Swapping residues in an antibody Fv against a BON domain-containing protein

The target was a BON domain-containing protein from Planctomycetales, possibly a single domain of it: MPSSATLDQVQAHFRRSSYPQMAAYVADVDNGVVTLAGEAPTYYAKQVVQTIAARCPGVAHVANAVEVRSWR

The starting Fv, numbered sequentially along each chain, was: VH: QVQLQQSGAELVRPGTSVKVSCKASGYTSTDSVYQWIKQRPGQGLEWIGVILYLNGSADYNANFKGKATLTADKSSSIVYMQLSSLTSDDSAVYFCARHDIIWEEFLEYWGQGTTLTVSS VL: DVVMTQTPLSLPVSLGDQASISCSSSQSLLLLPGEPILHWYLQKPGQSPKLLIYKTSNRASGVPDRFSGSGSGTYFTLKISRVEAEDLGVYFCSQSNLTSVTFGGGTKLEIK

The predicted pose of the binder on its target:
């Protein structure tokens, strides 16, 4: 039975990805639920971080609370 | 290996639209992004925008908002760039480039380029 | 917007020479939103660009070890230890972040 991902495992997954700096969006991991938070400049960026998190082994759900705020 | 095949050269008149395709083949996944790059003769490379293949979310260089529209066909591994209201300034070679967002090794592949000539 | 400035614009060499190409950014790549990533490309005549170095110093698959990248912050360098004929062409650096990609203006490596 696969175990739920830990915070450290989710952060390591991001750091191994094409966008390792996006690990900064990981706010919490609890019982296989990843909470993403912070500000992203575009909806595209919010969707990329969602996609990376969803592909981590042991993640059952992604709660994406990233706010889209244009900084231009 | 992934290969990207772009649609052929276009000769078009000002004021029209054109749609360029970029088809991936080989070992591909849905966890990829495609970028489009413009290169005018004797000039450098200019980023047009990017699309997340999985759900079609796209973002654009401000200089290309309203000019370029990116779409993806999930069933065929094809992404498209449509350029509208063409002028001679749009004459260039256009490249698509693809990379996987999950893999630590940054595997990025480029299409062969599509030459667009806009003539009066 | 982050402006990437390459020097030199043209680098004439003899085969076997060491070559060095620089790329500087208008802002520190360590401090920008989206934490930009620096890459290097080679474009041979009539071809599309090909990735050489990603994330400052990592050689892409199939790239010979005579290519090396280094740098941090605002200043980055691509070095070629012994130039071969297949290395001739235009080199570009790029920064990539979550919302934009900016390319340097290019450096043409050519036979003097």
């Amino acid at each position: 039975m696969p175990s739920s991902a830990t915070l450290d495992q989710v952060q390591a997954h991001f750091r191994r990805s094409s966008y390792p700096q996006m690990a900064a969006y990981v706010a919490d991991v609890d019982n296989g639920v990843v909470t993403l938070a912070g500000e992203a400049p575009t909806y595209y960026a919010k969707q990329v971080v969602q996609t990376i998190a969803a592909r981590c082994p042991g993640v059952a759900h992604v709660a994406n609370a990233v706010e889209v705020r244009s900084w231009r | 290996q992934v290969q990207l095949q772009q649609s052929g050269a276009e000769l078009v008149r000002p004021g029209t639209s054109v749609k360029v395709s970029c088809k991936a083949s080989g070992y591909t996944s849905t966890d990829s992004v495609y970028q489009w790059i413009k290169q005018r003769p004797g000039q450098g490379l200019e980023w047009i925008g990017v699309i997340l293949y999985l759900n079609g979310s796209a973002d654009y260089n401000a200089n290309f908002k309203g000019k370029a529209t990116l779409t993806a066909d999930k069933s065929s591994s094809i992404v498209y760039m449509q350029l509208s209201s063409l002028t001679s300034d749009d004459s260039a070679v256009y490249f698509c480039a693809r990379h996987d967002i999950i893999w630590e090794e940054f595997l990025e592949y480029w299409g062969q380029g599509t030459t667009l000539t806009v003539s009066s | 917007d982050v402006v990437m400035t390459q020097t030199p614009l043209s680098l004439p060499v003899s085969l076997g020479d060491q070559a060095s190409i620089s790329c500087s950014s208008s802002q520190s790549l360590l401090l920008l939103p989206g934490e930009p990533i620096l890459h290097w490309y080679l474009q041979k005549p009539g071809q599309s660009p090909k990735l050489l170095i990603y994330k400052t110093s990592n050689r892409a698959s199939g790239v010979p070890d005579r290519f090396s990248g280094s740098g941090s912050g605002t200043y980055f360098t691509l070095k070629i230890s012994r130039v071969e004929a297949e290395d001739l062409g235009v080199y570009f650096c790029s920064q990539s972040n979550l919302t934009s990609v900016t390319f340097g203006g290019g450096t043409k490596l050519e036979i003097k």

All structures and binding effects here are model predictions and may differ from what experiments would show.

Round 1. VH L52F+S57G altered CDR-H2, where both old residues lay against target Y44 and Q47, and L52 also met target V48. With these swaps, the predicted association seemed to deteriorate. The pose shifted: F52 reached target Y43 but left V48, while G57 only grazed Y43. A bulkier ring beside a deleted side chain may have fitted this helix poorly.

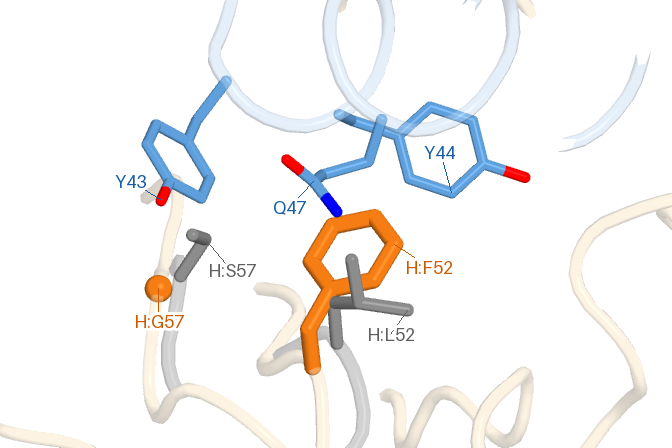
VH L52F+S57G near target Y43, Y44 and Q47, with the old binder overlaid on the new pose, old side chains gray, new ones orange and target residues blue. Here and below, any dashes link polar atoms that lie close in one sampled model; the description keeps to bonds found in a majority of the models.

Round 2. In VH A58W+D100S+I102N, A58 had brushed target Y44, D100 had hydrogen-bonded to target S18 through backbone, and I102 had rested on target I52 and R55. Following these swaps, the binder was predicted to bind more weakly. Positions 58 and 100 kept their contacts, but N102 lost target I52, suggesting that a polar amide suited that hydrophobic spot poorly.

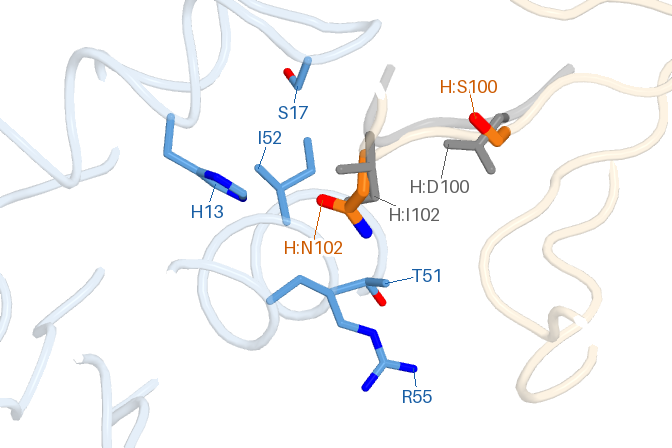
VH I102N+D100S with target H13, S17, I52 and R55.

Round 3. VH V50M+L54Y replaced a valine against target Y44 and a leucine that skimmed target T51 and R55. I'd call the pair a predicted loser for binding. M50 kept Y44, Y54 found no stable partner, and VH L52 and S57 lost packing. The larger side chains may have unsettled the loop.

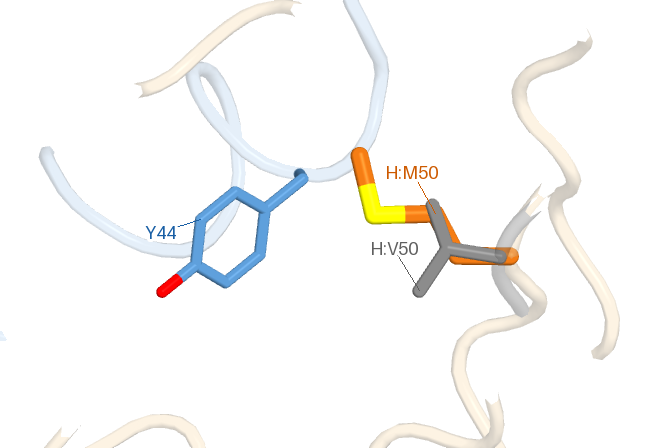
VH V50M beside target Y44, with the old binder overlaid on the new pose.

Round 4. VH A58T+W103G and VL E35Q changed residues that only grazed the target, at Y44, R16 to S18, and Q21, respectively. Our calculations indicated that the swaps favored complex formation, and they were carried forward into the best design so far. Those contacts stayed light, while VH H99 gained packing against target Y19. Trading a bulky tryptophan for flexible glycine may have let CDR-H3 settle, but no swap was tested alone.

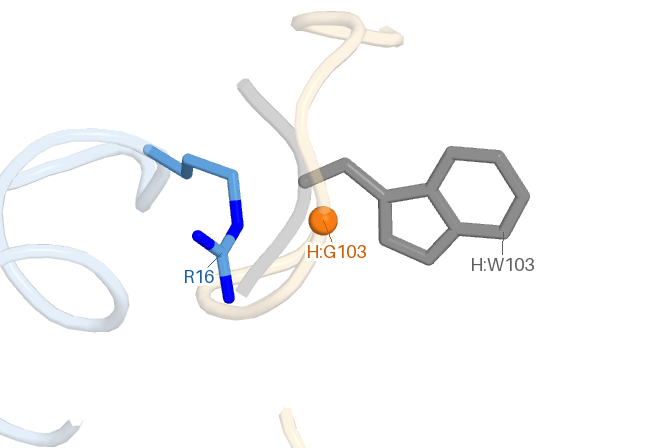
VH W103G near target R16.

Round 5. VH I102Y+F106W enlarged residues that sat against target I52 and R55, and target S18, respectively. With both, the modelled binder gripped about the same, so neither was kept. Y102 exchanged target I52 for H13, W106 added target Y19, and VH G103 gained backbone bonds to S18, but VH H99 let go of Y19. Gains and losses plausibly cancelled.

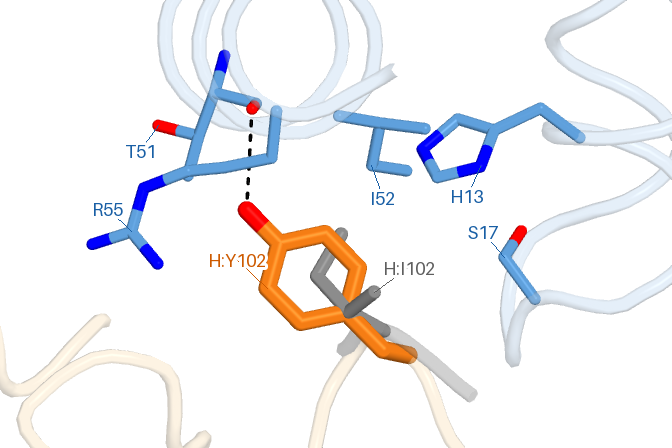
VH I102Y with target H13, I52 and R55.

Round 6. VH L52T+I101V shortened two hydrophobic residues. L52 had covered target Y44, Q47 and V48, while I101 had met target Y19 and I52 and bonded backbone to backbone with target S18. The predicted effect on binding was detrimental. V101 kept its contacts and added target V48 and T51, whereas T52 retained only Y44. The smaller, more polar threonine was therefore the likelier culprit.

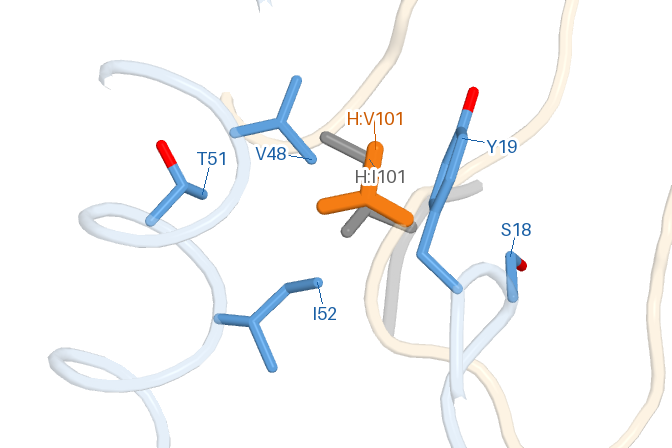
VH I101V among target S18, Y19, V48, T51 and I52.

Round 7. VH V33F+L52I+T58I changed residues around target Y44: V33 and T58 touched it lightly, and L52 packed against it and target Q47 and V48. With these swaps, the predicted association seemed to deteriorate sharply. No reliable pose emerged, so contacts could not explain why. Crowding by the new ring or the differently branched isoleucine at 52 was one possibility.

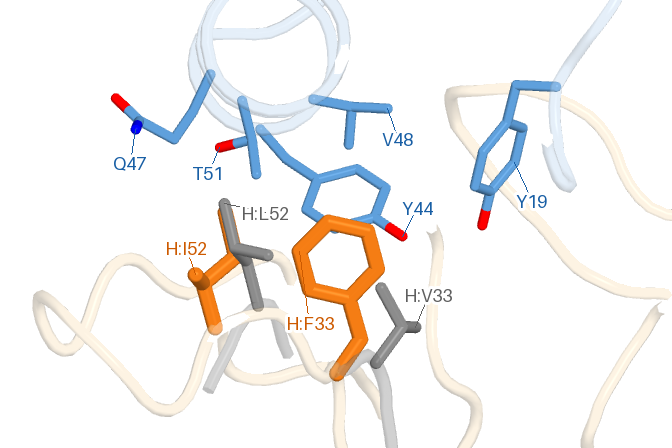
VH L52I+V33F with target Y19, Y44, Q47 and V48.

Round 8. VH D31W and VL L98V replaced an aspartate that touched target T51 and formed a salt bridge with target R55, and a leucine on target M22, Y25 and P41. Following the swaps, the binder was predicted to bind as strongly as before. W31 lay against R55, while V98 met target Y19, M22, Y44, A45 and V48. New packing may have offset the lost charge pair.

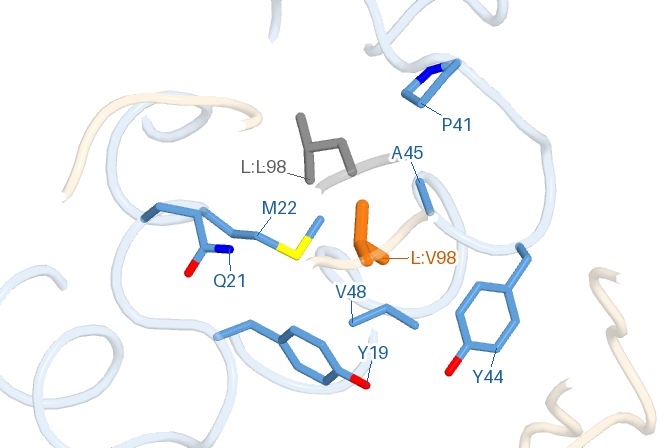
VL L98V among target Y19, M22, Y44, A45 and V48.

Round 9. In VH N55R+S57G and VL L98N, N55 had hydrogen-bonded to target Q47, S57 had touched target Y44 and Q47, and L98 had covered target M22, Y25 and P41. I'd call the set neutral for predicted binding. VH R55 packed against Q47, G57 made a backbone hydrogen bond to it, and N98 lost steady contact. Either the leucine mattered little or the VH swaps compensated.

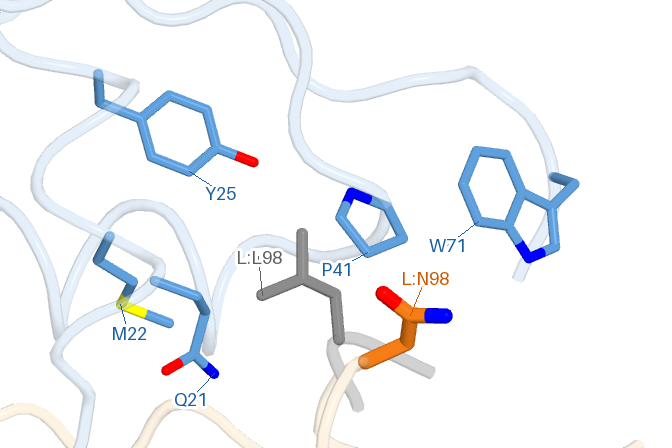
VL L98N near target Q21, M22, Y25 and P41.

Round 10. VH I102L and VL L32P changed an isoleucine on target I52 and R55 and a leucine with no lasting target contact. Our calculations indicated that the pair favored complex formation, and both joined the best design so far. L102 kept the same partners and P32 still had none. VH G103 and E105 gained backbone hydrogen bonds with target S18, although VH H99 released target Y19 and VH F106 left S18. Leucine may have seated CDR-H3 better, or proline may have stiffened CDR-L1.

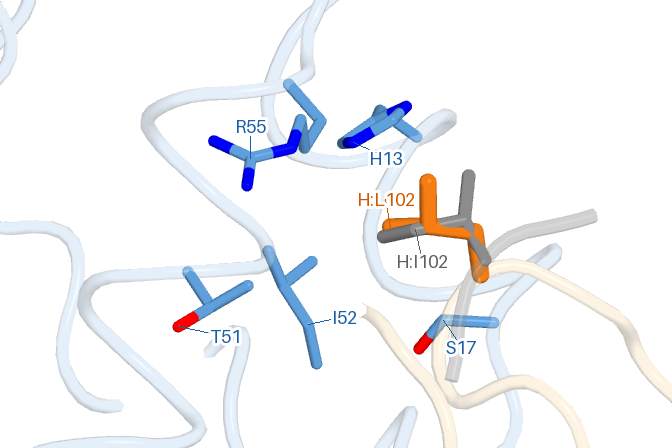
VH I102L with target H13, I52 and R55.

Round 11. VH I101L and VL G34L+L98V came next. I101 had bonded to the backbone of target S18 and contacted target Y19, T51 and I52; G34 had no steady partner; L98 had met target Q21, M22, Y25 and P41. With these swaps, the modelled binder gripped about the same. L101 preserved its contacts, L34 reached P41, and V98 moved toward target Y44 and V48. The loss of VH G103's bonds to S18 may have balanced any gain.

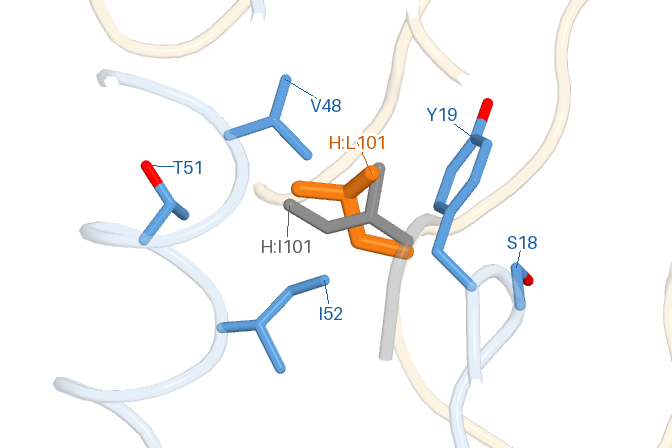
VH I101L among target S18, Y19, T51 and I52.

Round 12. VH T58W+L102F put aromatic rings in place of a threonine grazing target Y44 and a leucine on target I52 and R55. The computed effect on binding was detrimental. W58 gained nothing, and although F102 added target H13, VH I101 lost target Y19, VH V33 lost Y44, and VH E105 lost its bond to target S18. Either ring could have displaced its neighbors.

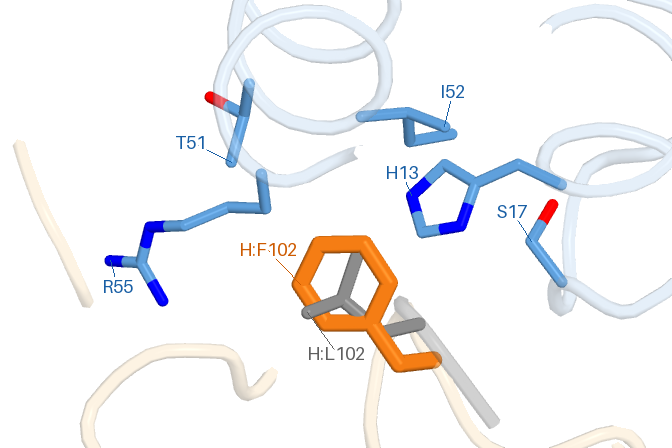
VH L102F with target H13, I52 and R55.

Round 13. VH L52Y+I101D replaced the leucine on target Y44 and Q47 and the isoleucine nestled among target S18, Y19, T51 and I52. With this pair, the predicted association seemed to deteriorate severely, and no dependable pose remained. Burying a negative charge in a largely hydrophobic site is usually costly, though the bulky tyrosine could also have contributed.

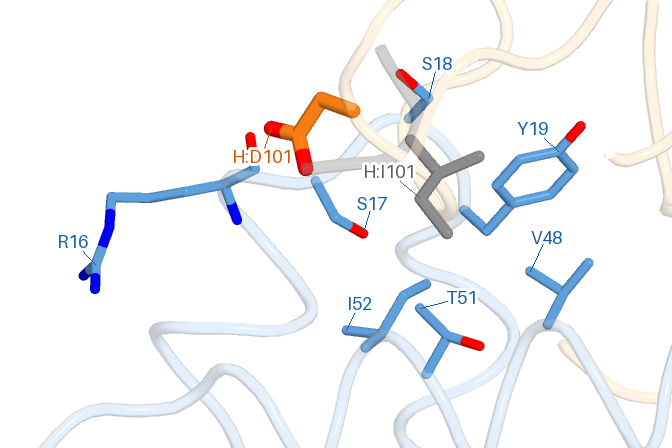
VH I101D overlaid on the earlier design's pose, with target S18, Y19, T51 and I52.

Round 14. In VH D59E+G103A, D59 had touched target T42 and Y44 and formed a salt bridge with target R72, while G103 had made backbone bonds with target S18. Following the swaps, the binder was expected to bind more weakly. E59 kept the packing but lost the bridge, and A103 merely brushed target R16 to S18. Aspartate's shorter reach and glycine's backbone freedom may both have mattered.

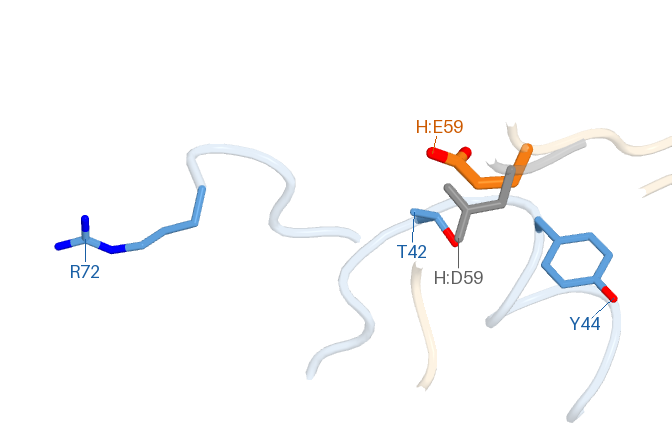
VH D59E with target T42, Y44 and R72.

Round 15. VH L102Y+F106H and VL K55D altered several contacts. L102 had rested on target I52 and R55, F106 on target Y19, and K55 on target P20, while also hydrogen-bonding to the backbone of target R15 and S17. I'd call the combination a predicted loser for binding. Y102 held only target H13, H106 made glancing contact, and D55 disengaged. Aspartate lacks lysine's length and cannot donate hydrogen bonds to backbone carbonyls, which probably added to the lost packing.

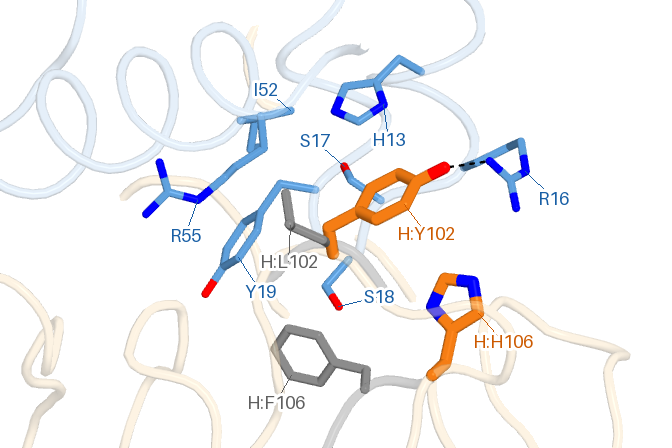
VH L102Y+F106H with target H13, S18, Y19, I52 and R55.

Round 16. In VH N55Q+S57Q and VL S100D, N55 had hydrogen-bonded to target Q47, S57 had touched target Y44, and S100 had no regular partner. Our calculations indicated that the swaps were neutral toward complex formation. Q55 bonded to target T51 instead, Q57 spread over target Y43, Y44 and Q47, and VL D100 stayed unengaged. This edge of CDR-H2 apparently accepted longer polar side chains without benefit.

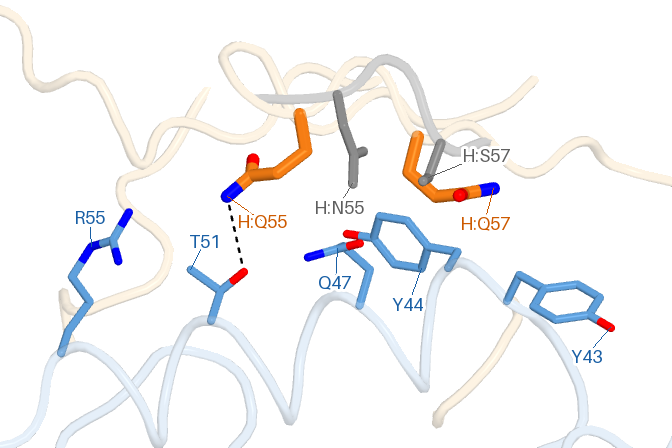
VH S57Q+N55Q with target Y43, Y44, Q47 and T51.

Round 17. VH I101L and VL L98V revisited the isoleucine at target S18, Y19, T51 and I52 and the leucine at target Q21, M22, Y25 and P41. With the pair, the modelled binder gripped about the same. L101 again preserved its contacts, while V98 touched only lightly. The outcome matched round 11, suggesting that VL G34L had added little there.

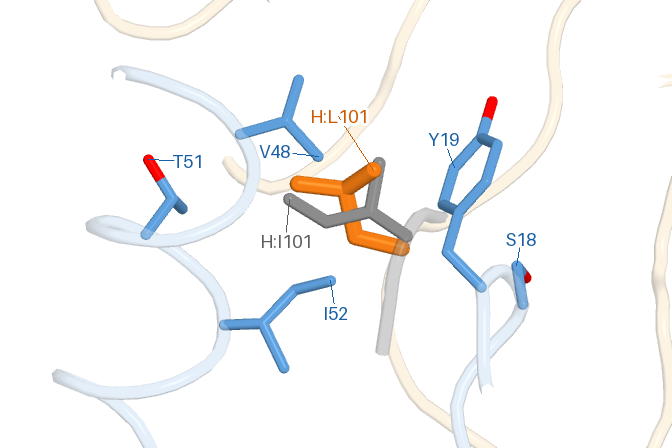
VH I101L alongside target S18, Y19, T51 and I52.

The best design overall came from round 10. It carried VH A58T+I102L+W103G and VL L32P+E35Q and was predicted to bind better than the start, with a confidently modelled interface: VH: QVQLQQSGAELVRPGTSVKVSCKASGYTSTDSVYQWIKQRPGQGLEWIGVILYLNGSTDYNANFKGKATLTADKSSSIVYMQLSSLTSDDSAVYFCARHDILGEEFLEYWGQGTTLTVSS VL: DVVMTQTPLSLPVSLGDQASISCSSSQSLLLPPGQPILHWYLQKPGQSPKLLIYKTSNRASGVPDRFSGSGSGTYFTLKISRVEAEDLGVYFCSQSNLTSVTFGGGTKLEIK

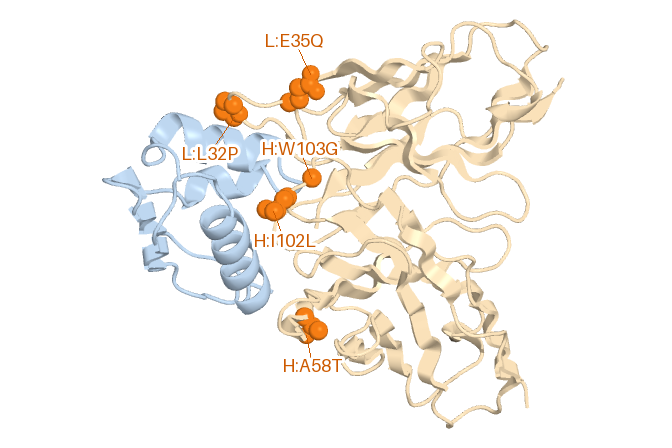
The final complex, with the target pale blue, the binder pale orange and side chains that differ from the start as orange spheres.

The predictions favored a CDR-H3 that hydrogen-bonded through backbone along target R16 to S18, with glycine at VH 103. Beside it, they favored aliphatic side chains: isoleucine or leucine at VH 101 against target Y19, T51 and I52, and leucine at VH 102 against target I52 and R55. Around target Y44, they favored keeping VH V33, V50 and especially L52, since every variant replacing that leucine fared worse. The favored polar partners were VH D59 for target R72 and VL K55 for the backbone of target R15 and S17. VH 31, 55 and 57 and VL 98 were more forgiving.

Because swaps always came in groups, these preferences remained inferences. The predictions argued against extra bulk around target Y44, polar or charged residues at VH 101 and 102, and charge reversal at VL 55. Aromatic rings at VH 102 reached target H13 but never came with better predicted binding.